Point mutations in a minibinder against a Eubacteriales phosphatase

The starting design is a 67-residue minibinder, modelled with two helices and the loop that follows them lying against a phosphatase from Eubacteriales.

Target sequence: MTKLFDTHTHTIVSGHAFSTLEEYVATCKRLGLEGFATTDHGPAMIGSADLIYFYNLATLPRLIDGVRILRGVEANIIGHDGSLDLSESALKRLDLCIASYHEITLPPAGKAEHTEAWLAVINNPLVDILGHTGRGPFLFDVDTVLKACRKNNKVLEINNHTLSSGFMQHNCLEIARACRRHGVLVAVNSDAHFSGDLGEVSAALKLLKEIDFPEELVINRDYSTFSRWLKERKPWISDL

Starting design: MLSQEVRDEMIEAIVLDLAYYFGDREYTEEEVRRVLRKEAGEFFPGYLSEDFIDETVREFREYMAAR

The predicted pose of the binder on its target:
């Protein structure tokens, strides 16, 4: 997957990552990558930017030195009703929304509560990707959530950072198998917190190879495939 | 502040992850604890208690002995 469009990256804006947007651009150029999405944590994450940053992303050029940039967020799930830490109006201004659980923004509850929250998130038309779903404290009913993903044209993330430890491979593997079984689109992402890790997805690709996962279901295998799917979902976004 | 039901579900999932991680290779209890503390510290540090770790190690050993 030499043309992978990484859609999950963090800059210094997230408060616990190490690189600027321009350092990611420089890395893309060095590696010959078409681009990436900038998806810093939403405001509920301690140390991340306030809402004004995400409104101001509208002023960020989509093309810098030949590198394509999508304007995104990793929104925090802040309620088991599927509430996110960005308003509808903020999300509508962005190209891409990943919705993720983080313990610091919402303590884990039970499998039933997490399942309800994911179903609510899936029904939010402004959410595109379900982030790092294989992390152990946030268990959910896999078949129920993935059937809803398929029905609502939502993407499940295969998150390299989660897999790089090797500790969560069984849960991540079972979710990936369910994606294959239900025909759910996936996004293979680095979750880079340092620009040197941009496009680092070797653990995620190894997992998909182990189950013979169909490449046609990897929605971010190149920019043209990803942007077409995104435009279908969000026809109000111009200049993709 | 997990209920016992939620705690049991979480431990069961982690035990399966540990079983996958170790596979057929030999391990020591110290290795299991080290792996578990690393994973908990990275992704769910709020649940890193010695009681949680002790229970998870016990459940893992029982699971591996029975398979």
């Amino acid at each position: 997957m030499t043309k992978l469009f990484d859609t999950h990256t963090h800059t210094i804006v997230s408060g616990h990552a190490f690189s600027t947007l321009e350092e990611y651009v420089a890395t893309c150029k060095r590696l010959g990558l078409e681009g990436f999405a900038t998806t810093d944590h939403g405001p509920a994450m301690i140390g991340s930017a306030d809402l004004i940053y995400f409104y101001n992303l509208a002023t960020l050029p989509r093309l810098i030195d030949g590198v394509r940039i999508l304007r995104g967020v990793e929104a925090n799930i802040i309620g088991h009703d599927g509430s996110l830490d960005l308003s509808e109006s903020a999300l509508k201004r962005l190209d891409l929304c990943i919705a993720s659980y983080h313990e610091i923004t919402l303590p884990p509850a039970g499998k039933a509560e997490h399942t309800e929250a994911w179903l609510a998130v899936i029904n939010n038309p402004l959410v595109d990707i379900l982030g790092h779903t294989g992390r152990g404290p946030f268990l959910f009913d896999v078949d129920t959530v993935l059937k809803a993903c398929r029905k609502n044209n939502k993407v499940l993330e295969i998150n390299n950072h989660t897999l790089s430890s090797g500790f969560m491979q069984h849960n991540c593997l079972e979710i990936a198998r369910a994606c294959r079984r239900h025909g759910v689109l996936v996004a293979v992402n680095s979750d880079a917190h340092f620009s040197g890790d941009l496009g680092e997805v070797s653990a995620a690709l190894k997992l998909l190879k182990e189950i013979d996962f169909p490449e046609e279901l990897v929605i971010n295998r190149d920019y043209s495939t990803f942007s077409r799917w995104l435009k279908e979902r969000k026809p109000w976004i111009s200049d993709l | 502040m997990l209920s016992q039901e939620v705690r049991d579900e979480m431990i069961e999932a982690i035990v399966l992850d540990l079983a996958y991680y170790f596979g057929d290779r030999e391990y020591t209890e110290e290795e299991v604890r080290r792996v578990l503390r690393k994973e908990a510290g990275e992704f769910f540090p709020g649940y890193l208690s010695e009681d949680f770790i002790d229970e998870t190690v016990r459940e893992f050993r029982e699971y591996m002995a029975a398979r």

Below, residues numbered above 100 belong to the target and all others to the binder. The binder's first helix runs from target Ala109, past Pro137 and Leu139, to His170 and Leu173. Along it, Asp17 hydrogen-bonds to the target backbone and Tyr20 to Glu210. The second helix lies against target Phe167 and Met168, while the binder's loop reaches Glu103, Pro108 and Pro137.

All structures and outcomes here are computed, with a model's assessment of the interface standing in for any laboratory measurement. Each design is a single mutation of the working design, the best so far, and is compared with it.

(1) L48M changes a binder loop leucine that has no consistent contact with the target. Predicted affinity is essentially unchanged, and Leu48 stays. Methionine also makes no lasting contact, although Glu39 now meets target Ser165 and Ala40 meets Phe167. A position outside the interface probably has little reason to prefer either hydrophobic side chain.

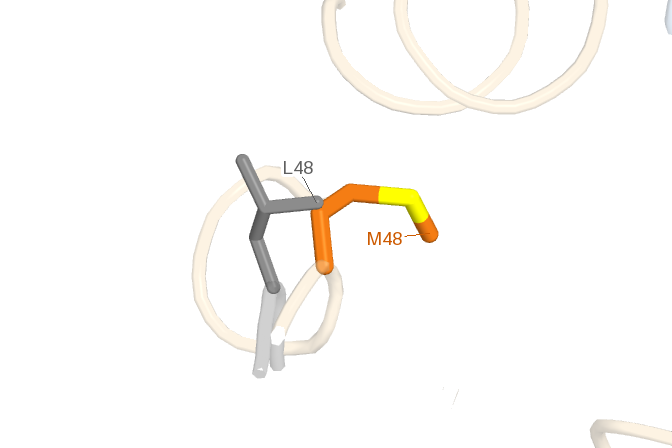
L48M, with no target residue near enough to draw; in the close-ups the old side chain is gray, the new one orange and target residues blue. Here and below, any dashes link polar atoms that lie close in one sampled model; the text goes by what most predictions agree on, which may be fewer bonds.

(2) Y21F removes the hydroxyl from a first-helix tyrosine that rests against target Phe167. The design performs about equally in silico, so Tyr21 is retained. The phenylalanine lies against Gly166 instead, and Phe44 picks up target Gly136. The hydroxyl appears dispensable when an aromatic ring remains.

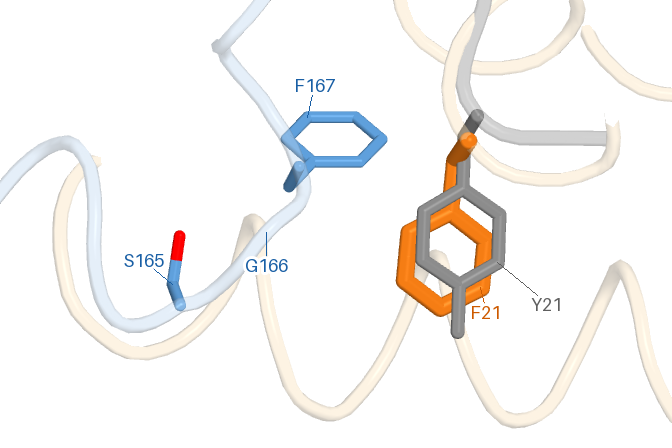
Y21F beside target Ser165, Gly166 and Phe167.

(3) F43L alters a second-helix phenylalanine nestled among target Arg135, His161, Thr162 and Met168. The mutation is expected to reduce affinity and is dropped. The model cannot place this binder reliably, so its contacts are unknown. Leucine, though hydrophobic, may lack the broad, flat surface needed to span these residues.

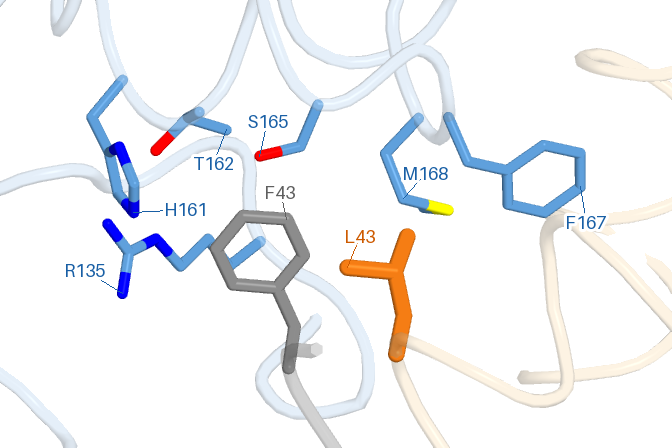
F43L among target Arg135, His161, Thr162 and Met168.

(4) E9G removes a first-helix side chain that only grazes target Lys111 and Leu139. The design underperforms in silico, and Glu9 stays. No dependable binding arrangement emerges, and such light contacts hardly explain the loss. Glycine may destabilize the helix, and it also gives up a negative charge near the target lysine.

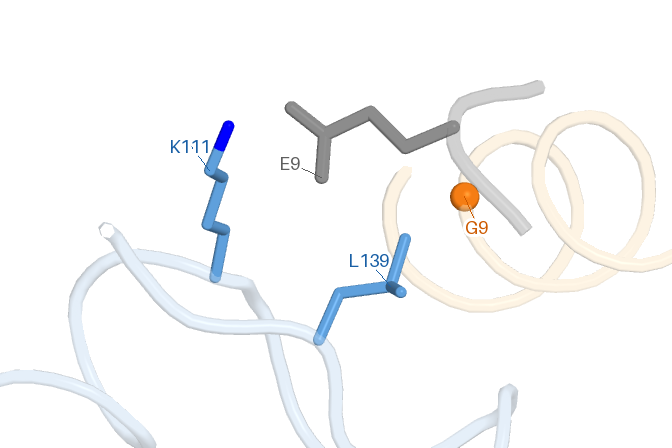
E9G near target Lys111 and Leu139.

(5) V35A shortens a second-helix valine that contacts target Phe167. Predicted affinity holds level, and the working design keeps valine. Alanine just brushes Phe167, but neighbouring Leu36 now lies against that ring, which may make up the difference.

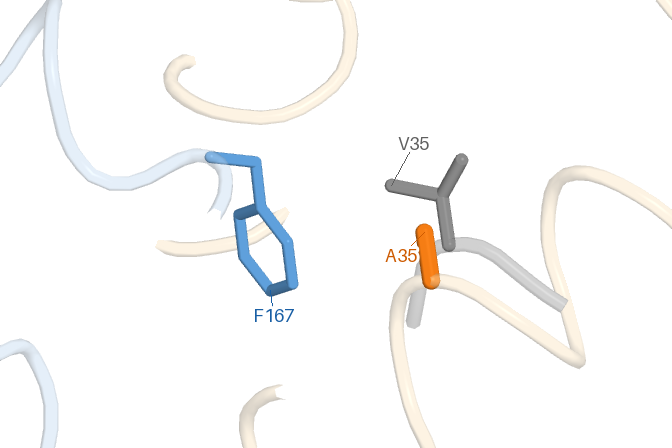
V35A next to target Phe167.

(6) Y20W replaces a first-helix tyrosine that lies against target Gln169, His170 and Leu173 and hydrogen-bonds to Glu210. By the model, this design is less likely to bind, and it is set aside. Its position on the target is uncertain. The wider indole may fit poorly here, and it cannot present a hydrogen-bond donor where the tyrosine hydroxyl sits.

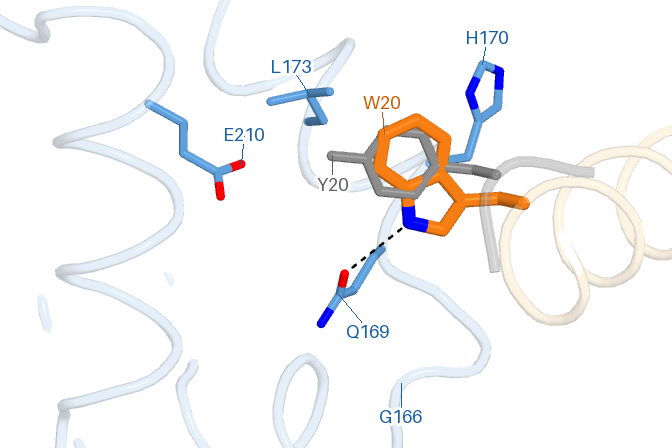
Y20W with target Gln169, His170, Leu173 and Glu210.

(7) K38D reverses the charge of a second-helix residue that skims target Ser165. The expected affinity is about the same, and Lys38 remains. Aspartate has no persistent target contact, while Glu39 gains Ser165 and Ala40 gains Phe167. Charge seems to matter little at this peripheral position.

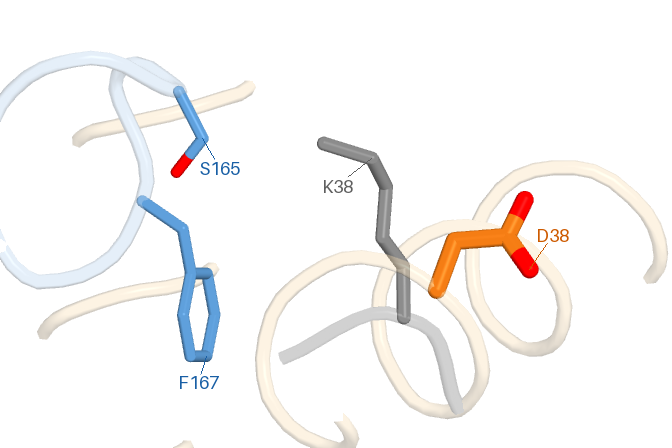
K38D near target Ser165 and Phe167.

(8) F44Y adds a hydroxyl to a binder loop phenylalanine that sits on target Pro137. It outperforms the starting sequence in silico and becomes the working design. Tyr44 keeps Pro137 and extends to Gly136 and Met168, while Met10 gains target Pro108 and Ala40 gains Phe167. No hydrogen bond is seen for the hydroxyl, so fuller packing is the likelier explanation.

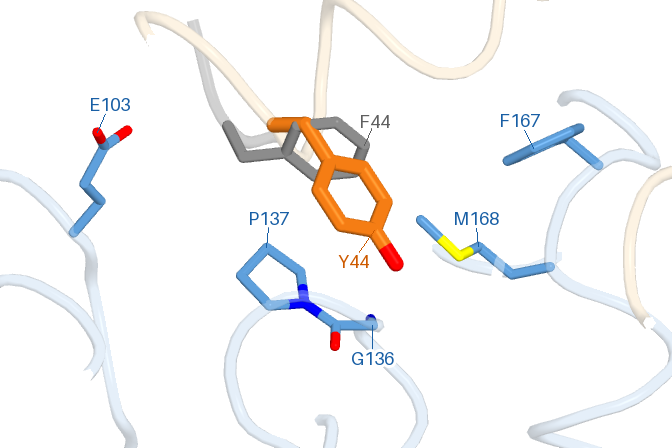
F44Y with target Gly136, Pro137 and Met168.

(9) Y44N puts a small amide in place of the tyrosine now covering target Gly136, Pro137 and Met168. Predicted affinity is far lower, and Tyr44 is kept. The model finds no trustworthy placement for the binder. Since phenylalanine and tyrosine both serve here, the ring is probably essential to this packing, and polarity alone cannot substitute.

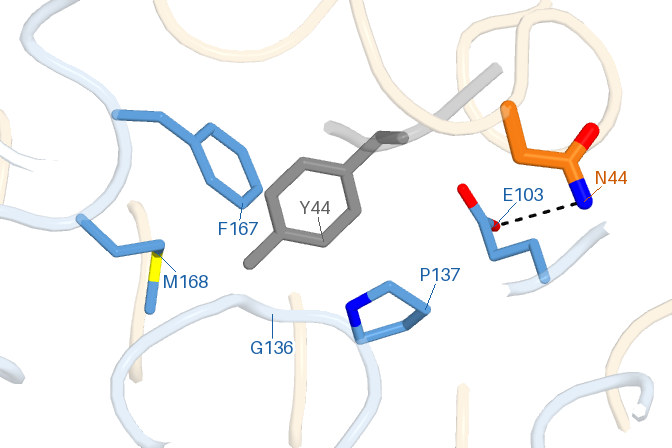
Y44N with target Gly136, Pro137 and Met168.

(10) A40K introduces a long, charged side chain at a second-helix alanine that touches target Phe167 in the working design. The mutation is expected to reduce affinity and is not adopted. Lysine makes no regular target contact, and a new hydrogen bond from Glu39 to target Ser165 does not offset the change. A small residue may be what lets this part of the helix sit close to Phe167.

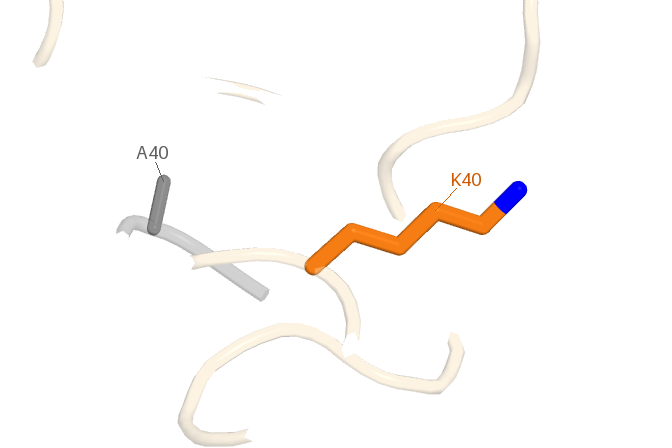
A40K, with the old binder laid onto the new pose and no target residue close enough to draw.

(11) D17E lengthens a first-helix aspartate that contacts target Phe167 and Met168 and hydrogen-bonds to the backbone of His170 and Asn171. Predicted affinity is higher, and Glu17 joins Tyr44 in the working design. Glutamate preserves those interactions, adds a backbone hydrogen bond at Gln169 and packs against His170. Ile14 also gains target Phe167, though Tyr20 loses its bond to Glu210 and Tyr21 eases away from Gly166. The extra methylene plausibly seats the carboxylate better against the backbone NH groups at the start of this target helix.

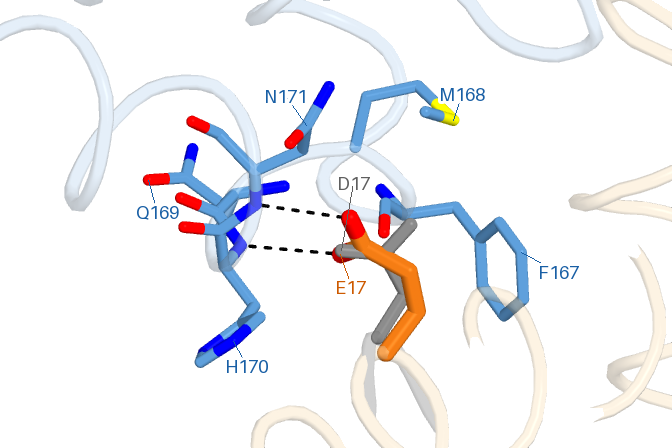
D17E against the target segment from Phe167 to Asn171.

(12) A13L enlarges a first-helix alanine that faces target Leu139. The design underperforms by a wide margin in silico, so Ala13 stays. The binder can no longer be positioned with any certainty. There is probably little room beyond a methyl group, and leucine would push the helix away from the target.

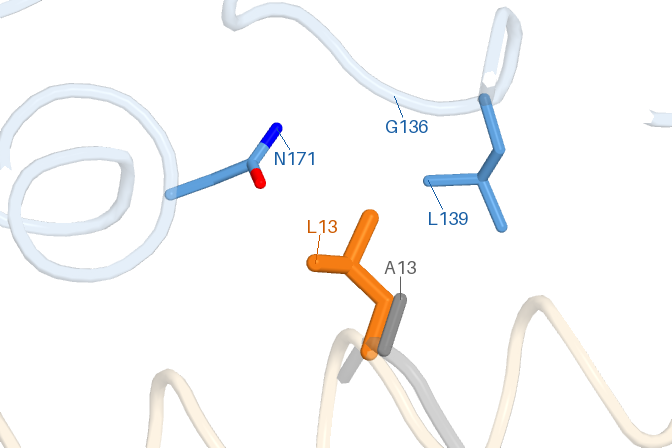
A13L with target Gly136, Leu139 and Asn171.

(13) M10Y exchanges a first-helix methionine lying on target Pro108 and Pro137 for an aromatic residue. The design is about as likely to bind, by the model, and Met10 is retained. Tyrosine keeps Pro137 and hydrogen-bonds to the backbone of Ala109, but no longer packs against Pro108. Ile14 also loses target Phe167, and Tyr47 loses Glu103. These gains and losses may simply cancel.

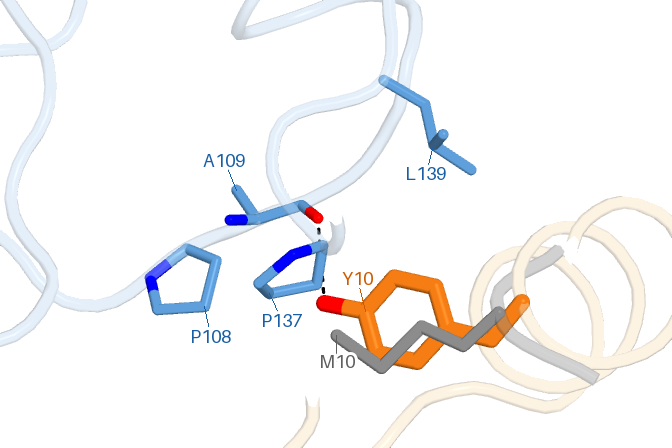
M10Y among target Pro108, Ala109, Pro137 and Leu139.

(14) A40L places a larger hydrophobic residue at the second-helix alanine beside target Phe167. Predicted affinity is lower, and alanine remains. Leucine makes no stable target contact. Met10 gains target Gly136 and Leu139, but Val6 loses Ala109, Phe43 loses Arg135, and Glu9 loses a hydrogen bond to the Lys111 backbone. With lysine also disfavored here, bulk seems a likelier problem than charge, perhaps because it shifts how the binder sits.

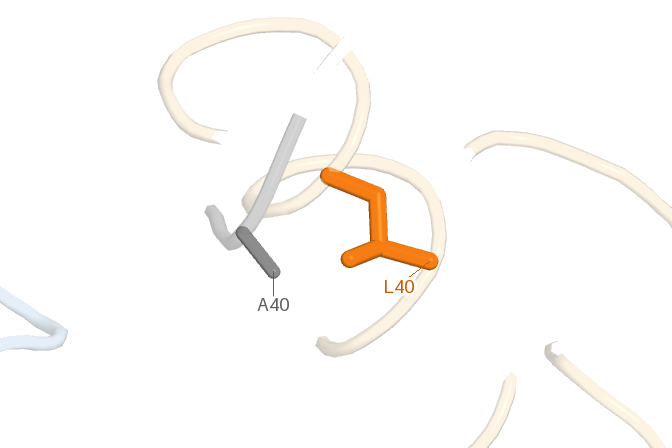
A40L, with the old binder superimposed on the new pose and no target residue within drawing range.

(15) E17P substitutes proline for the first-helix glutamate that packs against target Phe167, Met168 and His170 and bonds to the backbone from Gln169 to Asn171. The mutation is expected to reduce affinity sharply and is discarded. The modelled complex is too uncertain to interpret. Proline removes the carboxylate that aspartate and glutamate share and tends to break helices, and either effect could account for the loss.

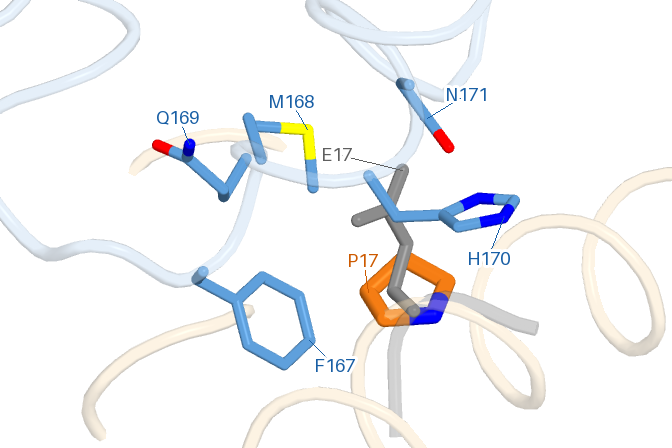
E17P alongside target Phe167, Met168, Gln169, His170 and Asn171.

(16) F43W enlarges the second-helix ring, which at this stage contacts target Arg135, Thr162, Ser165 and Met168. Performance in silico is comparable, and Phe43 stays. Tryptophan maintains the same packing and adds a hydrogen bond to Ser165, without evident benefit. Taken with F43L, this suggests that the site needs an aromatic surface but accepts more than one size.

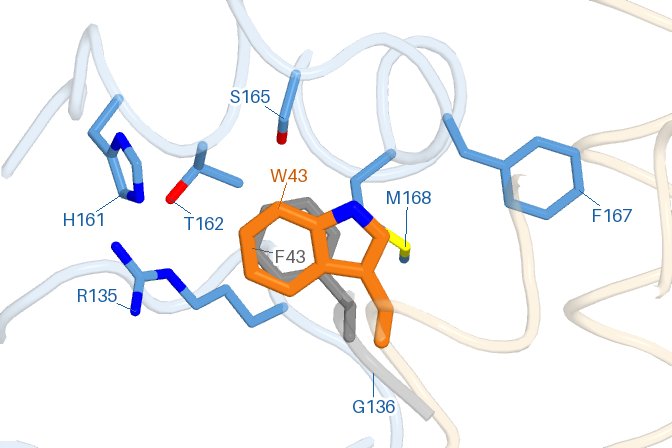
F43W among target Arg135, Thr162, Ser165 and Met168.

(17) Y21W replaces the first-helix tyrosine, which now makes only glancing contact with target Gly166. The mutation is expected to enhance affinity and enters the working design. Trp21 lies against both Gly166 and Phe167. Tyr20 regains its hydrogen bond to target Glu210, and Phe43 reaches Phe167, while Ile14 and Leu18 lose contact with that ring. The indole probably covers this target loop more fully than the single ring of tyrosine or phenylalanine.

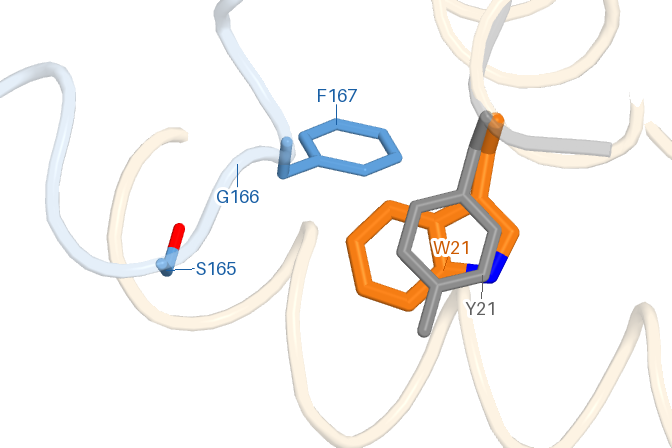
Y21W beside target Ser165, Gly166 and Phe167.

The best design overall is D17E/Y21W/F44Y. Its predicted affinity is far higher than that of the starting design, and its interface is modelled with confidence.

Final design: MLSQEVRDEMIEAIVLELAYWFGDREYTEEEVRRVLRKEAGEFYPGYLSEDFIDETVREFREYMAAR

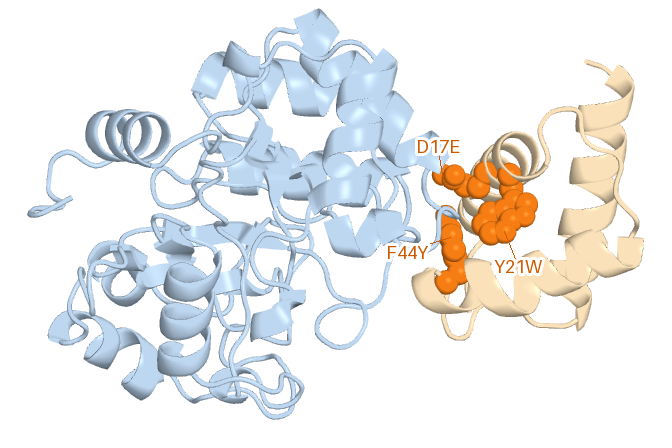
The final complex, with the target pale blue, the binder pale orange and the side chains that differ from the start shown as orange spheres.

Against this target, the predictions favor an acidic anchor at binder position 17, where glutamate does better than aspartate at engaging the target backbone from Gln169 to Asn171. Aromatic residues carry much of the surrounding interface. The preferred choices are tyrosine at 20 for target His170, Leu173 and Glu210, tryptophan at 21 for Gly166 and Phe167, phenylalanine or tryptophan at 43 for Arg135, Thr162 and Met168, and tyrosine at 44 for Gly136 and Pro137. Alanine is favored at 13 and 40, facing target Leu139 and Phe167, and glutamate is worth keeping at 9, beside Lys111. Binder positions 10, 35, 38 and 48 tolerate the substitutions tried.

The predictions argue against added bulk at 13 or 40, tryptophan at 20, loss of the ring at 43 or 44, and helix-weakening residues such as glycine at 9 or proline at 17.